# Minibinder swaps against the TrpR-like protein YerC/YecD

The starting design is a helical minibinder of 70 residues, and the modelling cannot place it on its target, the TrpR-like protein YerC/YecD, with any confidence. All structures and outcomes here are computed, and none is measured.

Target sequence: MNSKLKDAHMDELFEGVLSLTSVEECYNFFEDLCTITELRAMAQRFQVAKMLDEGQIYSDIVKETGASTATISRVNKCLIYGTDGYRMVLDRAKGKA

Starting binder: PSPEERQAIIKEQEPKVEYIRKNYPDKEAVWYAQFFLAALKNAKSDREFRKVLWALKSYVAVQLEDLANQ

Folding the sequences together gives this model.
Amino acid sequence: MNSKLKDAHMDELFEGVLSLTSVEECYNFFEDLCTITELRAMAQRFQVAKMLDEGQIYSDIVKETGASTATISRVNKCLIYGTDGYRMVLDRAKGKA
Amino acid sequence: PSPEERQAIIKEQEPKVEYIRKNYPDKEAVWYAQFFLAALKNAKSDREFRKVLWALKSYVAVQLEDLANQ
């Protein structure tokens, strides 16, 4: 584990996330934990990652998601050079069809 | 692409990135243009070069269009 955020409190949060067993439970927990703005920003970045993985161009991603080009580039950098977090989740979604 | 083809592509992108650096007010946006240009110069494989080039060209195109419409 090489995360810059590694600590016991962060581990406790992620164990809580791992205990969720449905989309409904995710809504309940994350709506309590986050502001609506924070949650929408996270959902936007995930949609951006999906669209980049599909090969969509930046202008179409801006139109569909409202994300800034800086946000899109940050996500793209993570897809190319990151810790494979987006890649892992996106690949699992494709394989579970 | 060949080393010569890579250099030609890089030379095409460099003045566009410099123009964005000088004229675009959003420092984070400028940082990503510079990041991808540097990554393009240092790409270790053709696959990495192509992915980075696509990211840089897509980004630069939107930024240059935005500046032209000011």

Each mutant is built on the running best and compared with it. Swaps are always in the binder.

## K57→R

Were the binder to take on K57→R, the predicted result would be essentially no change in binding. The swap keeps a positive charge on helix 3, and the arginine finds no lasting contact with the target. The starting design remains the running best.

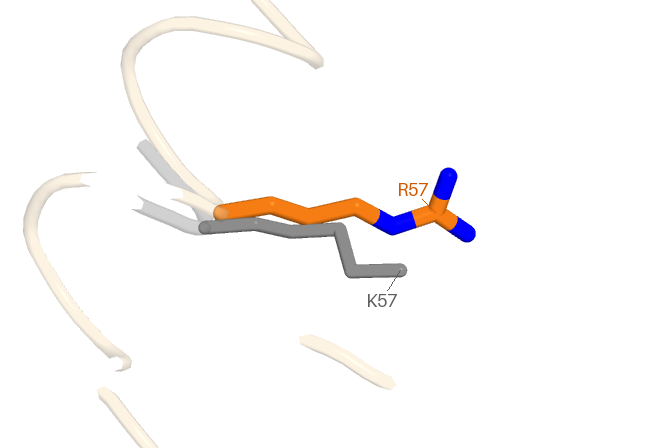
K57→R, with no target residue near enough to draw; close-ups show the old side chain in gray, the new in orange and target residues in blue. Each close-up shows one of several predicted models, with close polar atoms joined by dashes; the text goes by what most predictions agree on, which may be fewer bonds.

## A55→I

The predicted affinity of the A55→I mutant, set against the running best, comes out about even. Isoleucine adds hydrophobic bulk to helix 3, but the binder still has no settled placement. The swap is not kept.

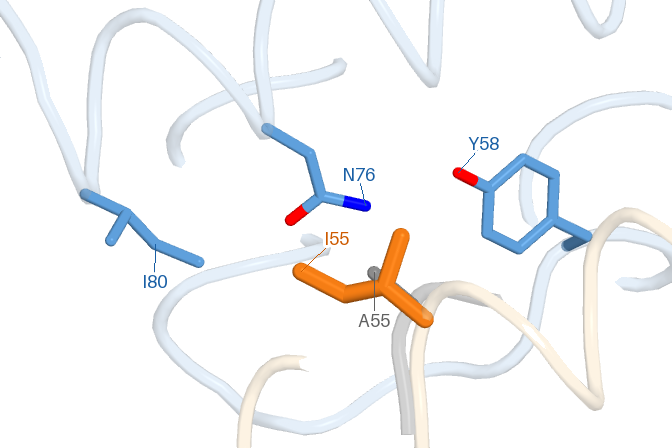
A55→I with target Y58, N76 and I80.

## F36→P

When F36→P is introduced, the modelled complex is weaker. Neither version docks reliably, so contacts cannot explain this. Proline lacks the backbone NH that a helix uses for hydrogen bonding and may distort helix 2. F36 stays.

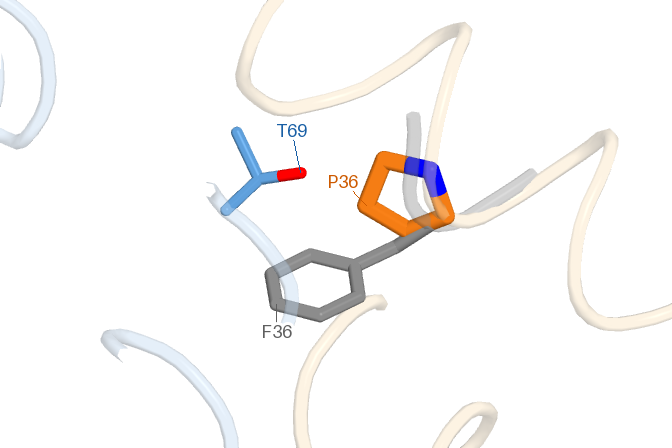
F36→P with target T69, the old binder laid onto the new pose.

## Q63→L

With Q63→L, the binder is expected to bind far better. The design now has a definite pose, in which the new leucine on helix 3 only grazes target T69.

So light a touch does not explain so large a gain. Replacing a polar amide with a nonpolar, helix-favoring side chain may help the binder settle into one arrangement. This mutant becomes the running best.

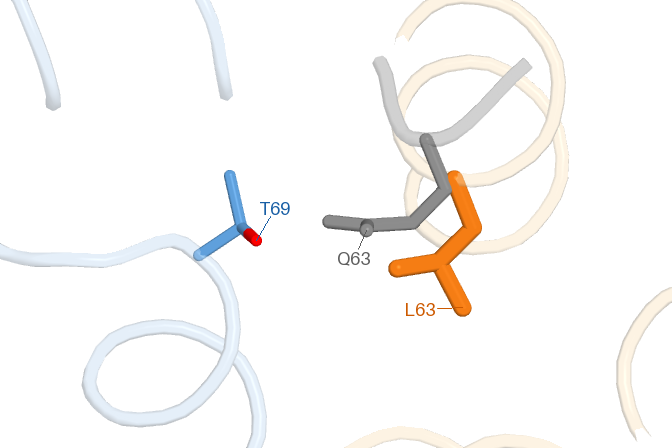
Q63→L with target T69.

## A39→E and L63→K

In predicted affinity, the mutant carrying A39→E and L63→K comes out far behind. Before the swaps, binder A39 on helix 2 rests against target Y81, and binder L63 brushes target T69. Afterwards the pose is uncertain again.

Both swaps put a charge where a nonpolar side chain meets the target, which is plausibly costly, but their effects cannot be separated. Neither is kept.

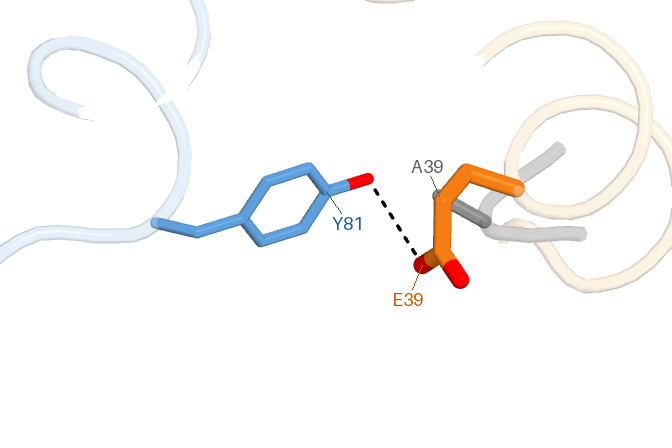
A39→E with target Y81.

## K51→R and Y59→L

When K51→R and Y59→L are introduced together, the predicted complex is tighter. Both lie on helix 3. Like the lysine, binder R51 lies against target I80 and near the like charge of target R87, but it adds a hydrogen bond to the backbone of target L79. Binder Y59 spans target Y58, T69, A70 and S73, while the smaller leucine keeps only Y58.

Nearby, binder Y32 gains target A70, and binder S58 forms a hydrogen bond to the backbone of target Y58. Binder W54 moves from target Y58 to G55, and binder W31 leaves target K77. The added hydrogen bonds or a better fit around the leucine could account for the gain, and neither swap can claim it alone. The pair becomes the running best.

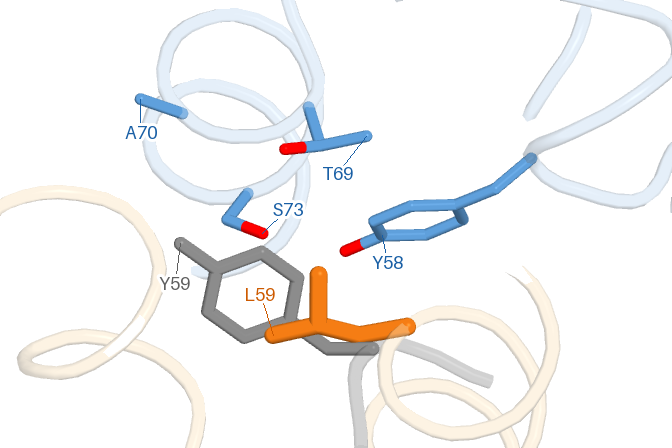
Y59→L with target Y58, T69, A70 and S73.

## F35→Q

Were the binder to adopt F35→Q, the model expects a loss of binding. The phenylalanine on helix 2 lies against target K77 and Y81, whereas glutamine makes only glancing contact with K77. Binder S58 also loses its hydrogen bond to the target backbone.

A flexible amide is probably a poor substitute for a flat ring beside a tyrosine and the carbon chain of a lysine. F35 stays.

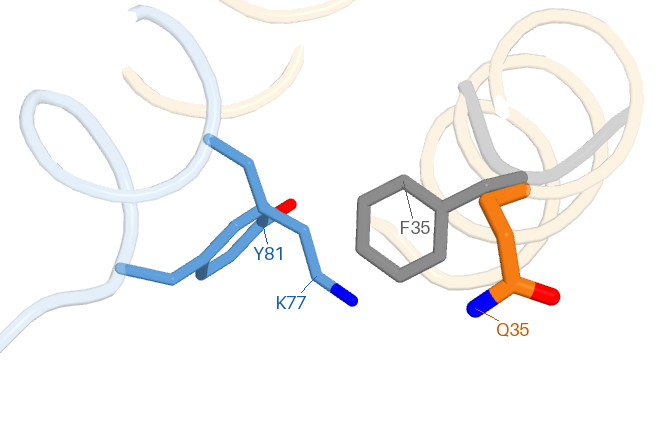
F35→Q with target K77 and Y81.

## Y32→H

The computed affinity of the Y32→H mutant falls far behind the running best. The tyrosine on helix 2 covers target A70, S73 and R74, and histidine retains S73 and R74 but misses A70.

The losses extend to helix 3: binder W54 leaves target Q56, binder L63 leaves target T69, and binder S58 gives up its backbone hydrogen bond. This suggests that the larger ring helps seat the whole binder. Y32 stays.

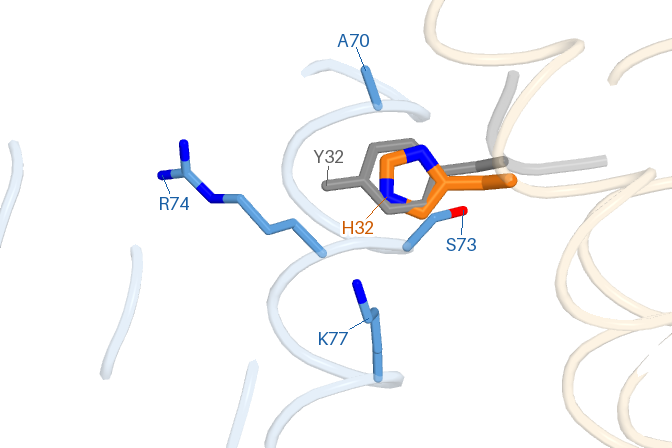
Y32→H with target A70, S73, R74 and K77.

## F35→Y

When F35→Y is introduced, the modelled complex is hardly different. Tyrosine meets target K77 and Y81 just as phenylalanine does. Together with the glutamine result, this suggests that the ring matters and the hydroxyl adds little. The running best keeps F35.

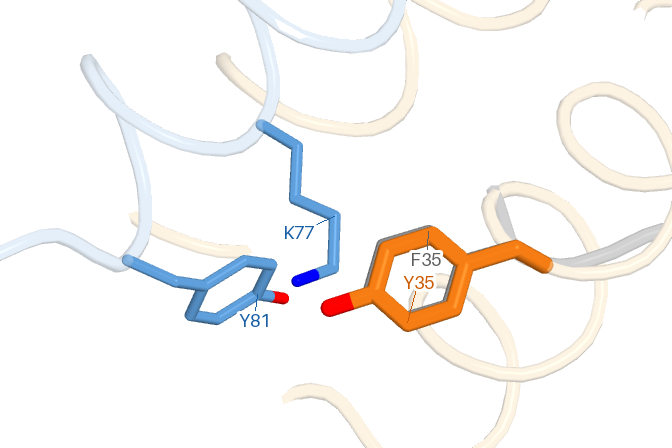
F35→Y with target K77 and Y81.

## Y32→Q and R51→M

Taking on Y32→Q and R51→M would bring a large predicted loss of binding. Binder Q32 holds on to target S73 but not A70 or R74. Binder M51 still lies on target I80 and removes the like-charge pairing with target R87, but its side chain cannot donate a hydrogen bond to target L79.

Binder E28 gains a salt bridge with target R74, and binder L59 reaches target T69, but these evidently do not compensate. This mutant alone cannot show which swap is responsible, and both are dropped.

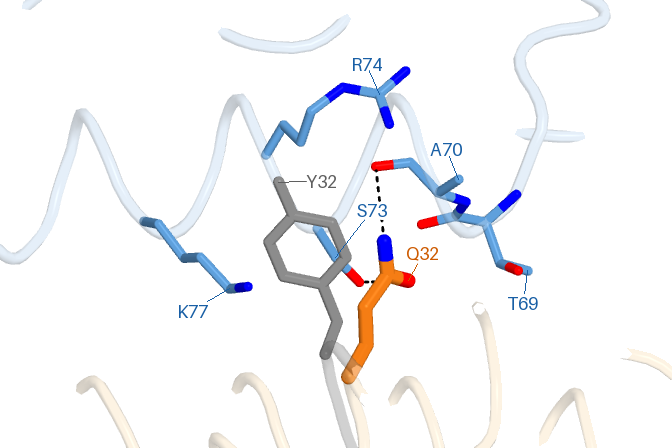
Y32→Q, in the double mutant, with target T69, A70, S73, R74 and K77.

## A38→S

Set against the running best, the A38→S mutant comes out roughly level in predicted affinity. Neither side chain at this helix 2 position makes a persistent contact with the target, so the added hydroxyl likely has little to act on. A38 stays.

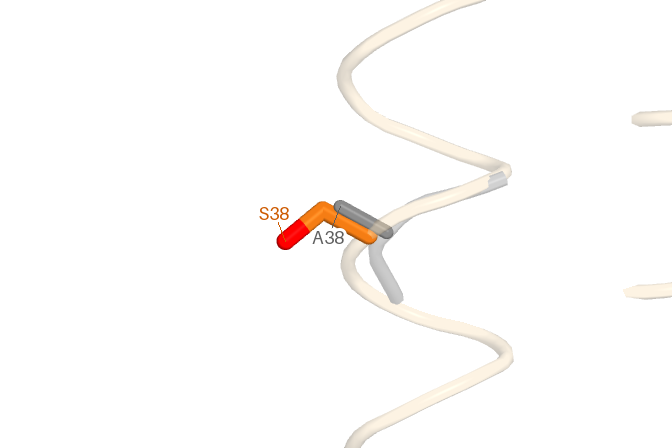
A38→S, with no target residue near enough to draw.

## Y32→Q

When Y32→Q is introduced alone, the predicted complex is far weaker. Glutamine again keeps target S73 and loses A70 and R74, and binder L63 comes away from target T69. A new hydrogen bond from Q32 to target K77 and the salt bridge between binder E28 and target R74 do not rescue it.

This swap therefore suffices for a large loss, leaving the effect of R51→M unknown. Histidine and glutamine both fail to reach target A70, which points to a need for tyrosine's size and broad face. Y32 stays.

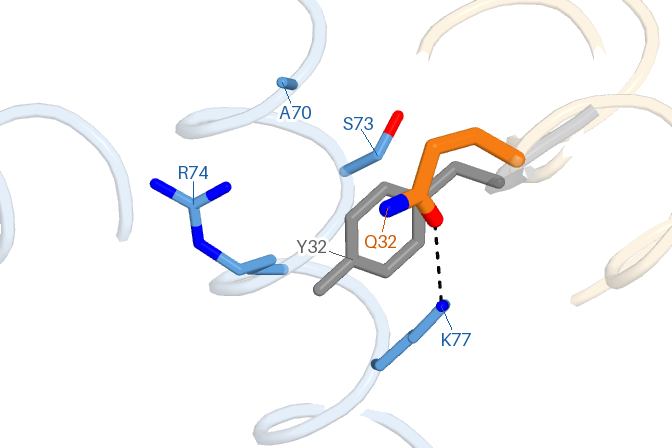
Y32→Q with target A70, S73, R74 and K77.

## S58→K

Were S58→K added, the expected result would be much poorer binding. The serine on helix 3 sits against target Y58 and hydrogen-bonds to its backbone. Lysine touches target I57 and Y58 but loses that bond.

Binder W31 and Y32 pick up target K77, while Y32 loses target A70, binder W54 loses target Q56 and binder V62 loses target S59. A long, charged side chain probably cannot fit this close approach without shifting the binder. S58 stays.

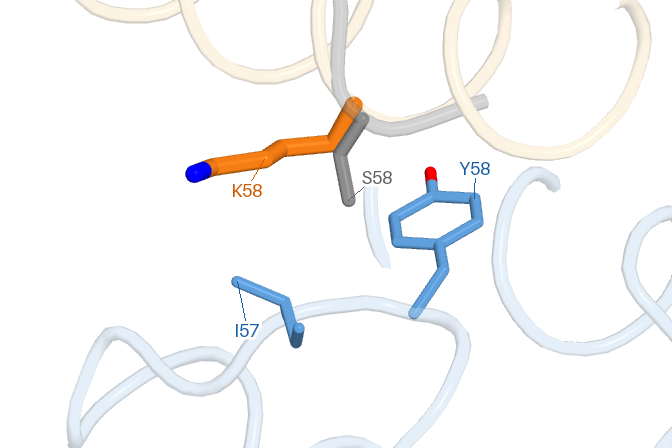
S58→K with target I57 and Y58.

## W54→F

The modelled affinity of the W54→F mutant comes out ahead. Tryptophan on helix 3 lies against target L52, G55 and Q56. Phenylalanine gives up L52 and gains I57, so it runs along the target's G55–I57 loop.

The smaller ring may fit this loop more snugly, with isoleucine offering a suitable hydrophobic partner. This mutant becomes the running best.

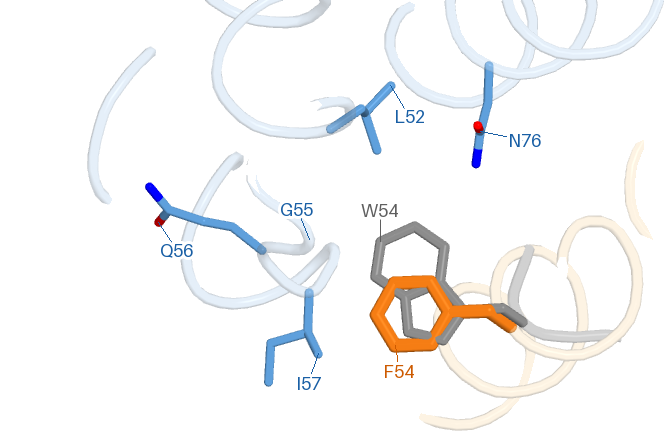
W54→F with target L52, G55, Q56, I57 and N76.

## E48→F

When E48→F is introduced, the computed complex is weaker. The glutamate on helix 3 both rests on target Y81 and hydrogen-bonds to it. Phenylalanine touches target I80 and Y81 but cannot make the bond, and binder A39 and V52 both lose contact with Y81.

The ring seems to trade away a polar partner for the tyrosine while crowding out its other neighbors. E48 stays.

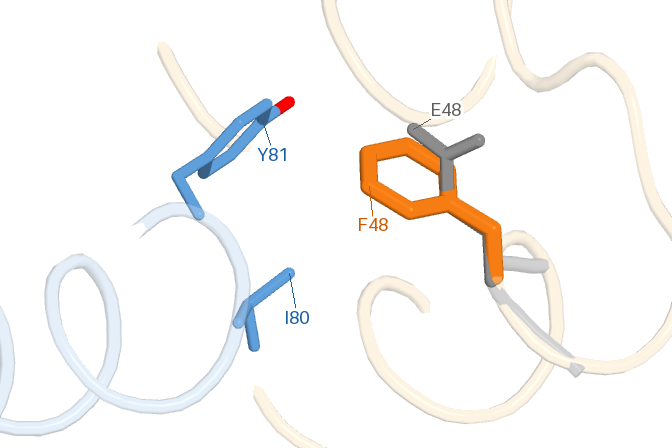
E48→F with target I80 and Y81.

## I20→L

Were the binder to carry I20→L, predicted binding would be about the same. This helix 1 position has no regular target contact with either residue. Elsewhere, binder A29 replaces L63 against target T69, and binder F36 moves from target S73 to K77, with no clear net effect. The swap is not kept.

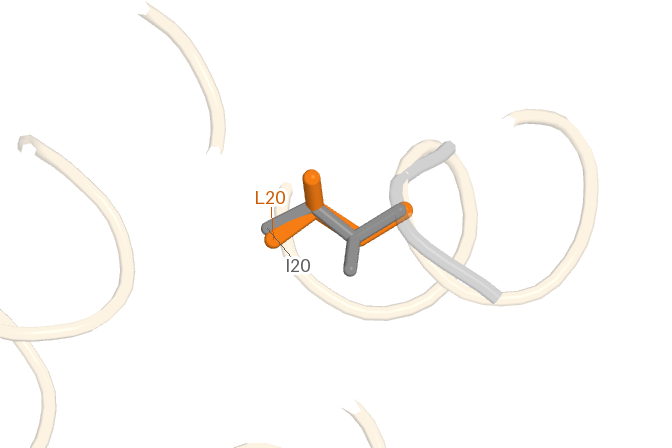
I20→L, with no target residue near enough to draw.

## The final design

The best design overall carries K51→R, W54→F, Y59→L and Q63→L, all on helix 3. It is predicted to bind far better than the starting design, and its interface is modelled with confidence.

Final binder: PSPEERQAIIKEQEPKVEYIRKNYPDKEAVWYAQFFLAALKNAKSDREFRRVLFALKSLVAVLLEDLANQ

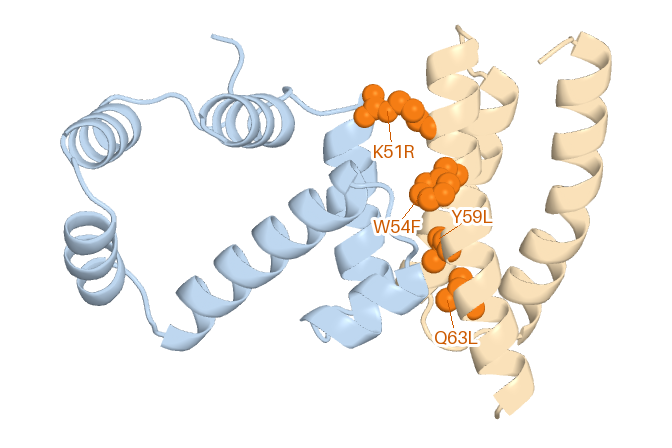
The final complex, with the target in pale blue, the binder in pale orange and the side chains that differ from the start as orange spheres.

## What the target wants from a binder

The predictions favor a binder that presents helices 2 and 3 to the target. On helix 2, they favor tyrosine at position 32, covering target A70, S73 and R74, and an aromatic ring, F or Y, at 35 against target K77 and Y81. Binder E28, F36 and A39 add contacts with target A70, S73 and Y81, respectively.

On helix 3, they favor glutamate at 48 to hydrogen-bond with target Y81, phenylalanine over tryptophan at 54 along the target's G55–I57 loop, and a small serine at 58 to bond with the backbone of target Y58. Leucine at 63, beside target T69, brings the largest predicted gain. Binder R51, bonded to the backbone of target L79, and binder L59, against target Y58 and T69, are supported only as a pair. Binder V52, on target I80 and Y81, and binder V62, on target Y58, S59 and T69, complete the face but are untested.

The predictions argue against smaller polar residues at binder position 32, glutamine at 35, proline at 36, lysine at 58, phenylalanine at 48, and charges at 39 and 63 together. Conservative swaps away from the interface make little predicted difference.